Reading a binding site rich in arginine, one mutation at a time

How does a small protein hold on to a surface that offers a strip of exposed strand, a few greasy side chains and a cluster of positive charges? The target is the C-terminal domain of a glycosyl hydrolase 115 family protein from a Lentisphaerota bacterium, and the binder is a minibinder of 63 residues. Every structure and every outcome below is computed; none has been measured.

Target sequence: MKRLHILTIACCLGGLAAQARGVKICFEAEAATTVEAPMTVVSNGIAGASGPYLEIPEGAGNPPKVEAGKAVFTVDVPEDGTFTLWCRVWWEGECSNSFTVKIDDQPAFLFGEDATYKAWHWVKYPVARTTPPLKLTKGPHTLAFHNREDGVRLDQVLLSADRRFVPVEIETPGIRP
Starting binder sequence: MEMDYFKSVEAEPEDNGLYNVYAVRKDGSELYFYFKKQQESLYNVDVDDDAEFDELLDLVLAL

Predicted starting complex, target first:
Amino acid sequence: MKRLHILTIACCLGGLAAQARGVKICFEAEAATTVEAPMTVVSNGIAGASGPYLEIPEGAGNPPKVEAGKAVFTVDVPEDGTFTLWCRVWWEGECSNSFTVKIDDQPAFLFGEDATYKAWHWVKYPVARTTPPLKLTKGPHTLAFHNREDGVRLDQVLLSADRRFVPVEIETPGIRP
Amino acid sequence: MEMDYFKSVEAEPEDNGLYNVYAVRKDGSELYFYFKKQQESLYNVDVDDDAEFDELLDLVLAL
């Protein structure tokens, strides 16, 4: 996080560095249009969330034994682009560090499996440049988070068309062109 | 790999899979930033050019 001064004079109200270039869409986990058990909303849980967050509690079970649990978001993409999906997450542990994600009718993908546990942190997809990118057209899209491992939490969701952008801490919800 | 933009890139590990990275451009200007290997992400990097960014990321991944 860096932000200063000729930009600060133009944006003297904020003072942040490293500008996002291209479309950035950020929304809170509580903006989900559908939340199905064992996915649930938590308001007074783990400290450091931006507000209420989504959780599949540890012990709730995962596929194939428990296939239920999802959160669905609708997002309006303002222009065609190639996006990185960033999520602010809190993983219980090594066996509780992923979601299955599906955008529209595209093939589902694994999100997560990083090694940061018991702390709010940002994780991205794709990770490797050899992974096919997320191409989204202008207009409405459905973004669904499905149970893959219990013990997972989701606080914020962010789509960035700038491959150089990395979110830090809590990001401001909204659409920034 | 050809280095069009950078003379050198060095990294020192930190906790939690982070690396402190020091890079020197061919023009002598310097970059200090963080790399998270598991996410293949460069944090706080001040690079505006896509080709320069891709070279830097490739160099850091090769360390």

The target's strand residues W122, V123 and K124 lie beside the loop residues D114 to T116, while R129, R163 and R164 supply positive charge. In the starting binder, the loop residues Q38 and Q39 and strand 4 face the first region, and acidic residues on helix 1 face the arginines. Each step tests mutations on the template, the best design so far.

Problem: Q38, in a binder loop, packs against the target's D114 and A115, and its side chain hydrogen-bonds to the backbone of A115. True or false: Q38W would boost the binder's predicted affinity for the target.

Solution: False; predicted affinity goes down, and the template stays as it was. W38 packs on E113 and D114 but loses the hydrogen bond to A115. Nearby, the side-chain bonds from Q39 to the backbone of K124 and from S41 to K124 also vanish. Probably the bulky ring cannot replace what a compact polar side chain does here.

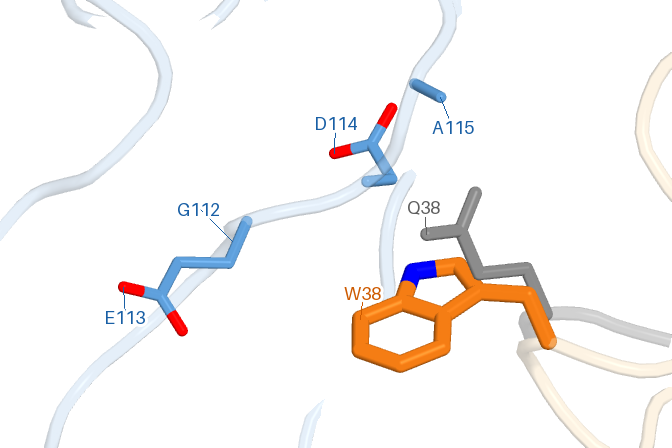
Close-up of Q38W near target residues G112, E113, D114 and A115, with the old side chain in gray, the new one in orange and the target's residues in blue. These views use one predicted model apiece and draw its polar contacts as dashes; a bond that most other predictions lack is treated as absent in the text.

Problem: D49 sits in the loop just before helix 1 and only grazes the target's R164. Would the D49L variant bind the target less well than the template?

Solution: Yes, less well, by prediction, so D49 stays. L49 grazes R164 just as lightly, so the contacts do not explain the drop. One possible reason is the loss of a negative charge close to an arginine.

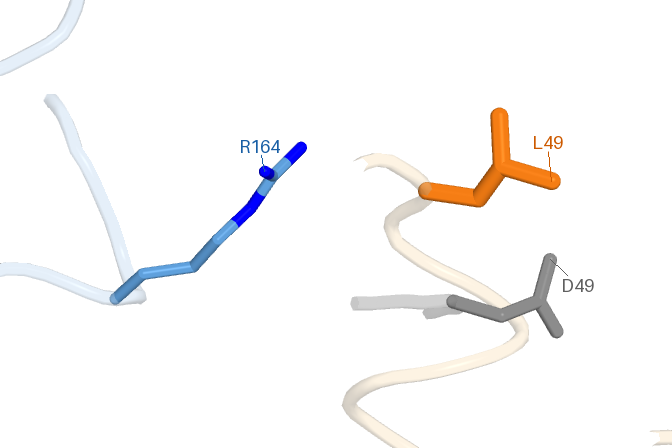
Close-up of D49L beside target residue R164.

Problem: F53, on helix 1, lays its aromatic ring against R164 of the target. Should I expect F53M to boost binding?

Solution: No, a decline is predicted, and the template keeps F53. M53 still packs on R164, but the neighboring D50 loses its salt bridge with that arginine. Methionine is greasy but has no aromatic ring, which may make it a poorer partner for a positive charge.

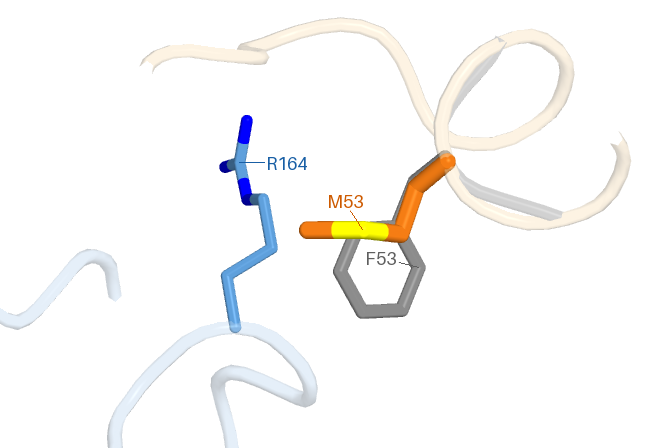
Close-up of F53M with target residue R164, the old binder laid onto the new pose.

Problem: Take the same position and the same F53 contact with R164, now with a larger aromatic side chain. Is the F53W variant predicted to strengthen or weaken binding to the target?

Solution: Predicted to strengthen it, so W53 joins the template. The pose shifts, and W53 packs on both R163 and R164. The backbone of V47 gains a hydrogen bond to R164, while S41 loses its bond to K124. A broader aromatic surface probably suits this pair of arginines.

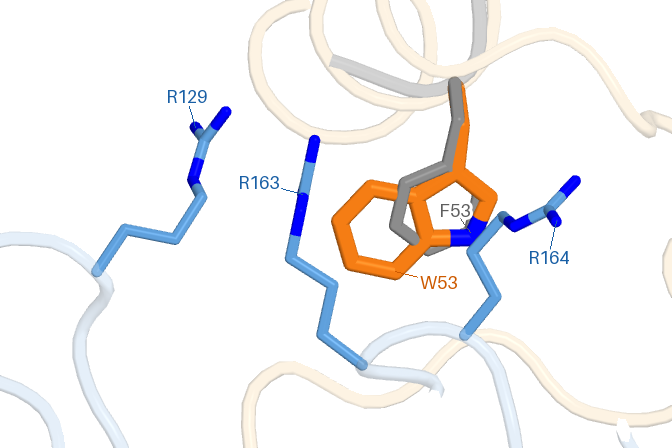
Close-up of F53W with target residues R129, R163 and R164, the old binder laid onto the new pose.

Problem: F35, on strand 3, has no steady contact with the target, while Q38 still packs on D114 and A115 and bonds to the backbone of A115. Sort F35Y plus Q38W into one of three bins: stronger binder, weaker binder, or no change.

Solution: Weaker binder, with a large predicted drop; the template is unchanged. The model gives no trustworthy placement for either new side chain, so contacts cannot explain the size of the fall. Q38W also lowered predicted binding alone, but what F35Y adds cannot be separated out.

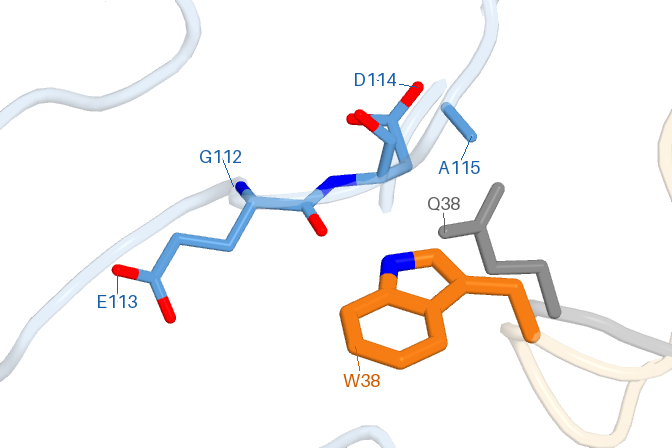
Close-up of Q38W, from the variant that also carries F35Y, with target residues G112, E113, D114 and A115.

Problem: E12, on strand 1, packs on the target's R3 and forms a salt bridge with it. E10, on the same strand, has no steady contact, and K36, on strand 3, only brushes T116. True or false: E10D, E12R and K36N together would boost the binder's predicted affinity for the target.

Solution: True; predicted affinity goes up, and all three mutations enter the template. None of the new residues holds a steady contact, and the salt bridge to R3 is gone. The pose shifts instead: Q39 now packs on W86 and its side chain bonds to the backbone of W122, giving up V123 and the backbone of K124, while Q38 no longer packs on A115. The gain may come from this rearrangement, but it cannot be assigned to any one mutation.

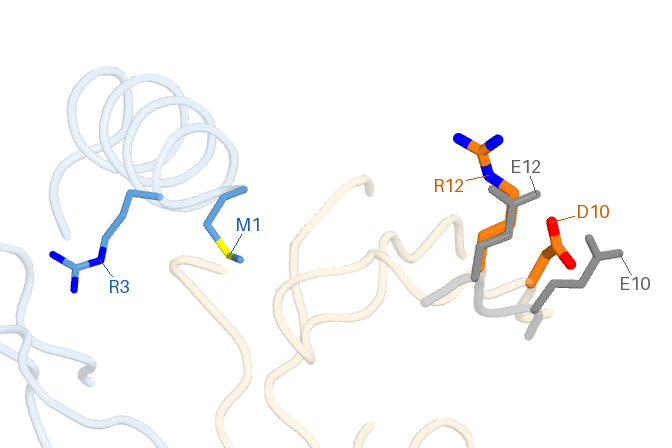
Close-up of E12R and E10D with target residues M1 and R3.

Problem: N44, in a loop, packs on the target's A18, and L57, on helix 1, packs on R129. Would the N44E plus L57P variant bind the target less well than the template?

Solution: Yes, far less well, by prediction, and neither mutation is kept. No dependable position emerges for either new residue. Proline tends to disrupt helices, so L57P is a plausible culprit, though the pair was not tested separately.

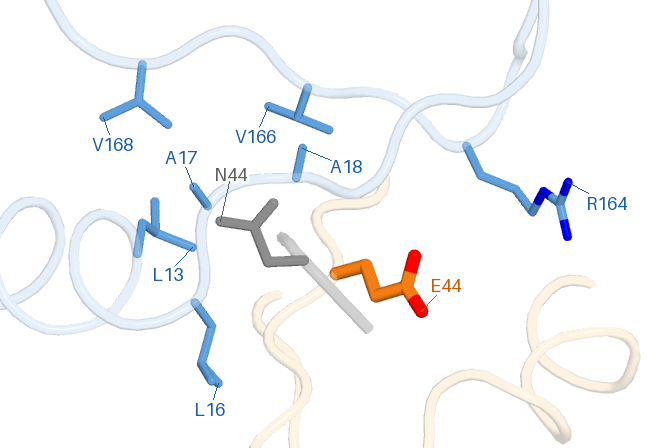
Close-up of N44E with target residues L13, L16, A17, A18, R164, V166 and V168, the variant laid onto the earlier design's pose.

Problem: On strand 4, S41 lightly touches W86, K124 and V166, and Y43 packs on V166. Should I expect S41A plus Y43E to boost binding?

Solution: Yes, a boost is predicted, and both mutations join the template. A41 keeps the light touches and E43 still packs on V166. The pose shifts: Q38 packs on A115 again and bonds to T116, and Q39 returns to V123, leaving W86 and the backbone of W122. The backbone of E40 loses its bond to K124. An added negative charge may suit a site rich in arginine, but E43 shows no salt bridge, and the two mutations share the credit.

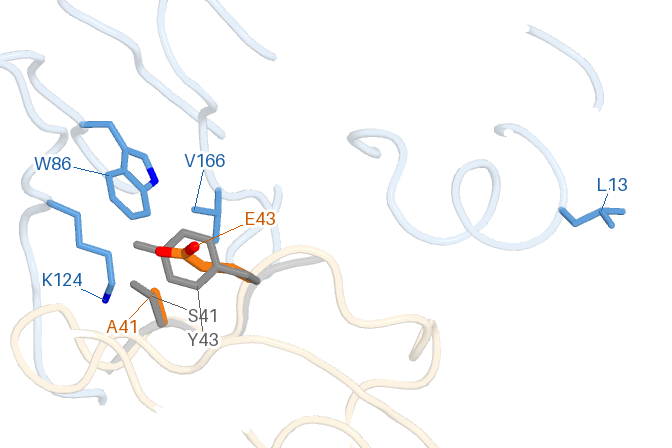
Close-up of S41A and Y43E with target residues L13, W86, K124 and V166.

Problem: Q38 now packs on A115, and its side chain hydrogen-bonds to the backbone of A115 and to T116. Is the Q38Y variant predicted to strengthen or weaken binding to the target?

Solution: Predicted to weaken it, so Q38 stays in the template. Y38 packs on D114 and A115 but makes neither hydrogen bond. As with tryptophan here, added ring surface does not seem to repay the lost polar contacts.

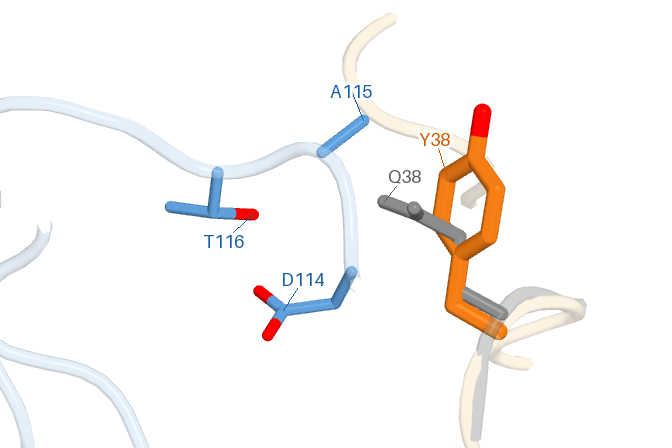
Close-up of Q38Y with target residues D114, A115 and T116.

Problem: Q39 packs on V123 and K124, and both its backbone and its side chain hydrogen-bond to K124, the side chain reaching that residue's backbone. D50, on helix 1, forms salt bridges with R163 and R164. Sort Q39Y plus D50E into one of three bins: stronger binder, weaker binder, or no change.

Solution: Weaker binder, by a wide predicted margin; the template stands. Neither new side chain can be placed reliably. Glutamate keeps the charge of D50 while tyrosine changes size and polarity at once, but this pair alone cannot show which mutation matters more.

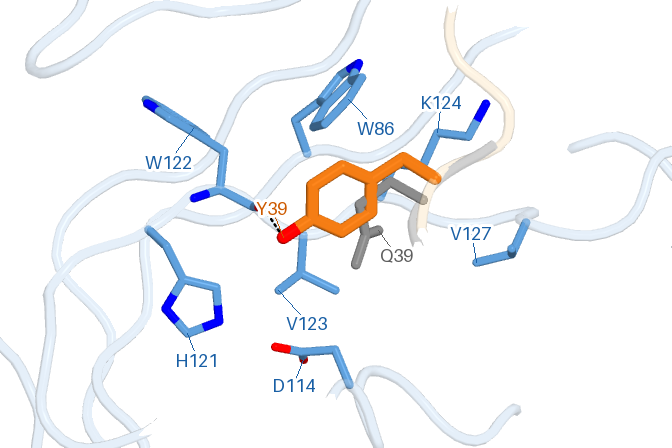
Close-up of Q39Y, from the variant that also carries D50E, with target residues W86, D114, H121, W122, V123, K124 and V127.

Problem: A41, on strand 4, only skims W86, K124 and V166, and D46, in a loop, has no steady contact. True or false: A41W plus D46Y would boost the binder's predicted affinity for the target.

Solution: False; predicted affinity falls steeply, and the template is kept. W41 actually gains contacts, packing on K124 and R163 and bonding to the backbone of R163, while Y46 gains none. Yet E40 no longer packs on A128, and D54 loses its salt bridge with R129. Perhaps the large side chain crowds its neighbors, though D46Y may contribute.

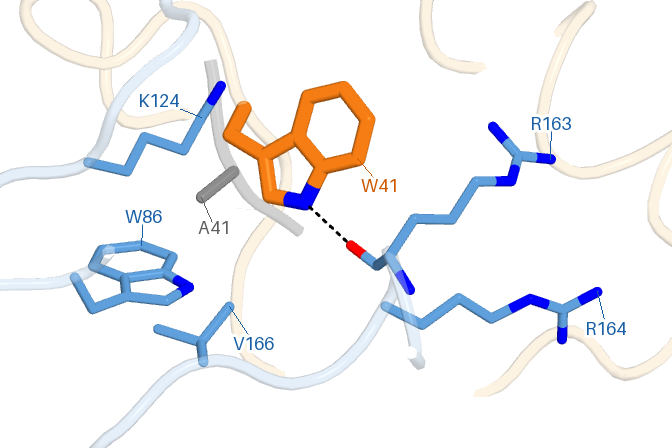
Close-up of A41W with target residues W86, K124, R163, R164 and V166.

Problem: E43 packs on V166, D49 grazes R164, and D50 holds R163 and R164 through salt bridges. Would the E43D, D49E and D50Q variant bind the target less well than the template?

Solution: Yes, much less well, by prediction, so none is carried forward. D43 barely reaches V166, E49 still grazes R164, and Q50 keeps only a faint touch on the two arginines. Glutamine has no charge to form a salt bridge, a likely part of the loss, but the three mutations came together.

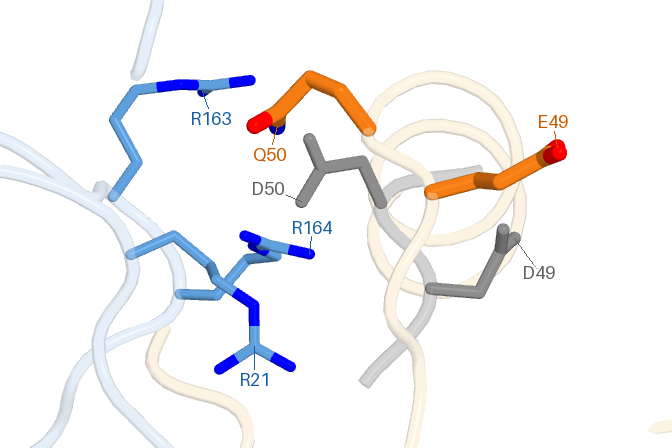
Close-up of D50Q and D49E with target residues R21, R163 and R164.

Problem: E40, on strand 4, packs on V127 and A128. In the following loop, D46 has no steady contact, and the backbone of D48 hydrogen-bonds to R164. Should I expect E40N, D46L and D48E together to boost binding?

Solution: No, expect a large decline, according to the prediction; the template does not change. The binder settles into a different pose, where N40 packs on W122 and bonds to the backbone of P167 instead of meeting V127 and A128. L46 touches nothing steadily, and E48 keeps the backbone bond to R164. The lost E40 packing may matter, but the blame stays shared.

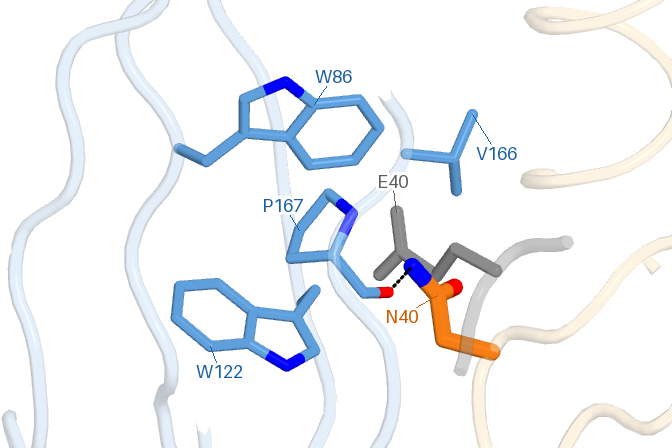
Close-up of E40N with target residues W86, W122, V166 and P167, the old binder laid onto the new pose.

Problem: Q39 packs on V123 and K124 and hydrogen-bonds to K124 through both backbone and side chain. The backbone of D48 bonds to R164, and L61, on helix 1, brushes R129. Is the Q39M, D48T and L61V variant predicted to strengthen or weaken binding to the target?

Solution: Predicted to weaken it, and the template holds. M39 packs more widely, on W86, V123, K124 and V127, and keeps its backbone bond, but its side chain no longer bonds to the backbone of K124. T48 keeps its backbone bond, and V61 loses touch with R129. Extra greasy contact may not make up for lost polarity and charge, though no single mutation can be blamed.

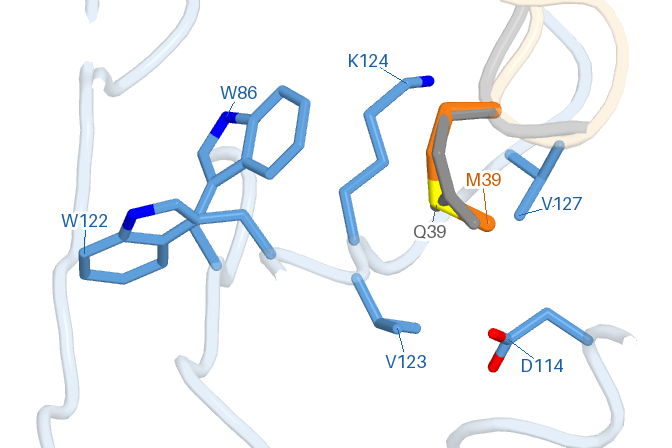
Close-up of Q39M with target residues W86, D114, W122, V123, K124 and V127.

Problem: Q39 makes the same contacts with V123 and K124, and its neighbor E40 packs on V127 and A128. Sort Q39S plus E40D into one of three bins: stronger binder, weaker binder, or no change.

Solution: Weaker binder, with a large predicted loss, so the template keeps Q39 and E40. The model cannot settle where either new side chain goes. Both replacements are shorter and may reach less of the target, but the contacts cannot confirm it or divide the effect.

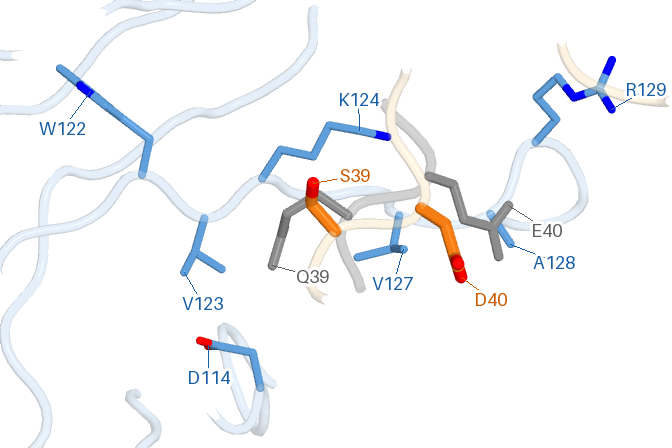
Close-up of Q39S and E40D with target residues D114, W122, V123, K124, V127, A128 and R129, the variant laid onto the earlier design's pose.

Problem: Q39 again packs on V123 and K124, with its backbone and side-chain hydrogen bonds to K124, and this time it changes alone. True or false: Q39Y would boost the binder's predicted affinity for the target.

Solution: False; predicted affinity drops sharply, and Q39 remains. Y39 has no reliable placement, so the contacts cannot say why, though tyrosine's bulk may fit poorly. The step does show that this mutation by itself is enough for a large predicted loss, without D50E.

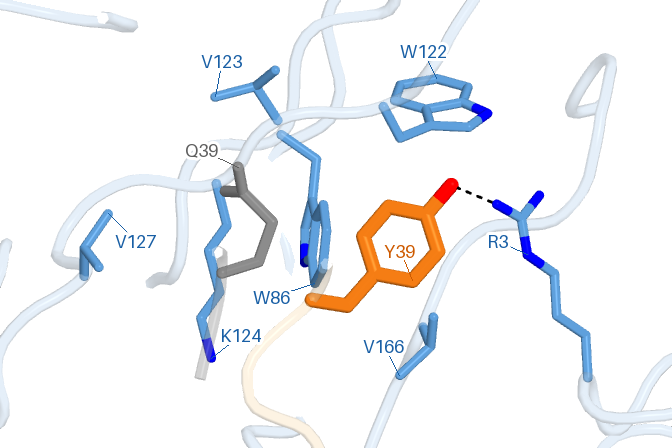
Close-up of Q39Y with target residues R3, W86, W122, V123, K124, V127 and V166.

The best design is therefore the template that carries E10D, E12R, K36N, S41A, Y43E and F53W, and it is predicted to bind far better than the start.

Final binder sequence: MEMDYFKSVDARPEDNGLYNVYAVRKDGSELYFYFNKQQEALENVDVDDDAEWDELLDLVLAL

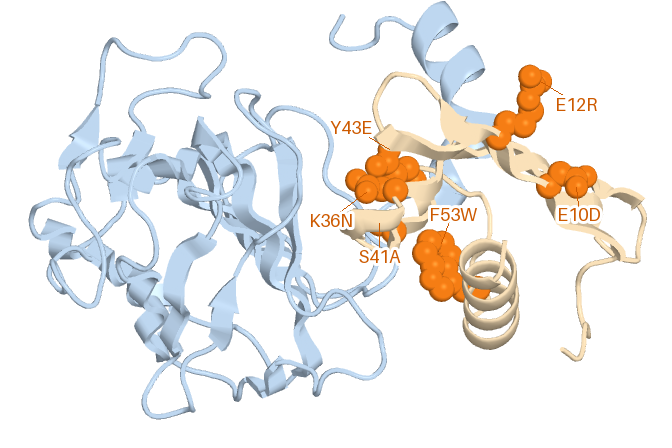
The whole final complex, with the target in pale blue, the binder in pale orange and the side chains that differ from the start as orange spheres.

What does this target want from a binder? The predictions favor a compact polar residue at 38, where glutamine bonds to A115 and T116 and both aromatic replacements lose ground. They favor glutamine at 39 too, beside V123 and K124: tyrosine alone is costly, while methionine and serine fared badly only in combinations. On helix 1, position 53 favors a broad aromatic against R163 and R164, with tryptophan ahead of phenylalanine and phenylalanine ahead of methionine. Acidic residues suit the arginines: D50, D54 and D58 form salt bridges there, though D54 and D58 were never varied and D50 changed only alongside others. D49 is also worth keeping, even with its faint contact. On strand 4, a small residue at 41 and glutamate at 40 and 43 look favorable, with less certainty because those mutations always came in groups. The salt bridge from E12 to R3 seems dispensable, at least in the combination tested. Avoid bulk at 38, 39 and probably 41, be wary of proline at 57, and do not assume that more contact means a better predicted affinity.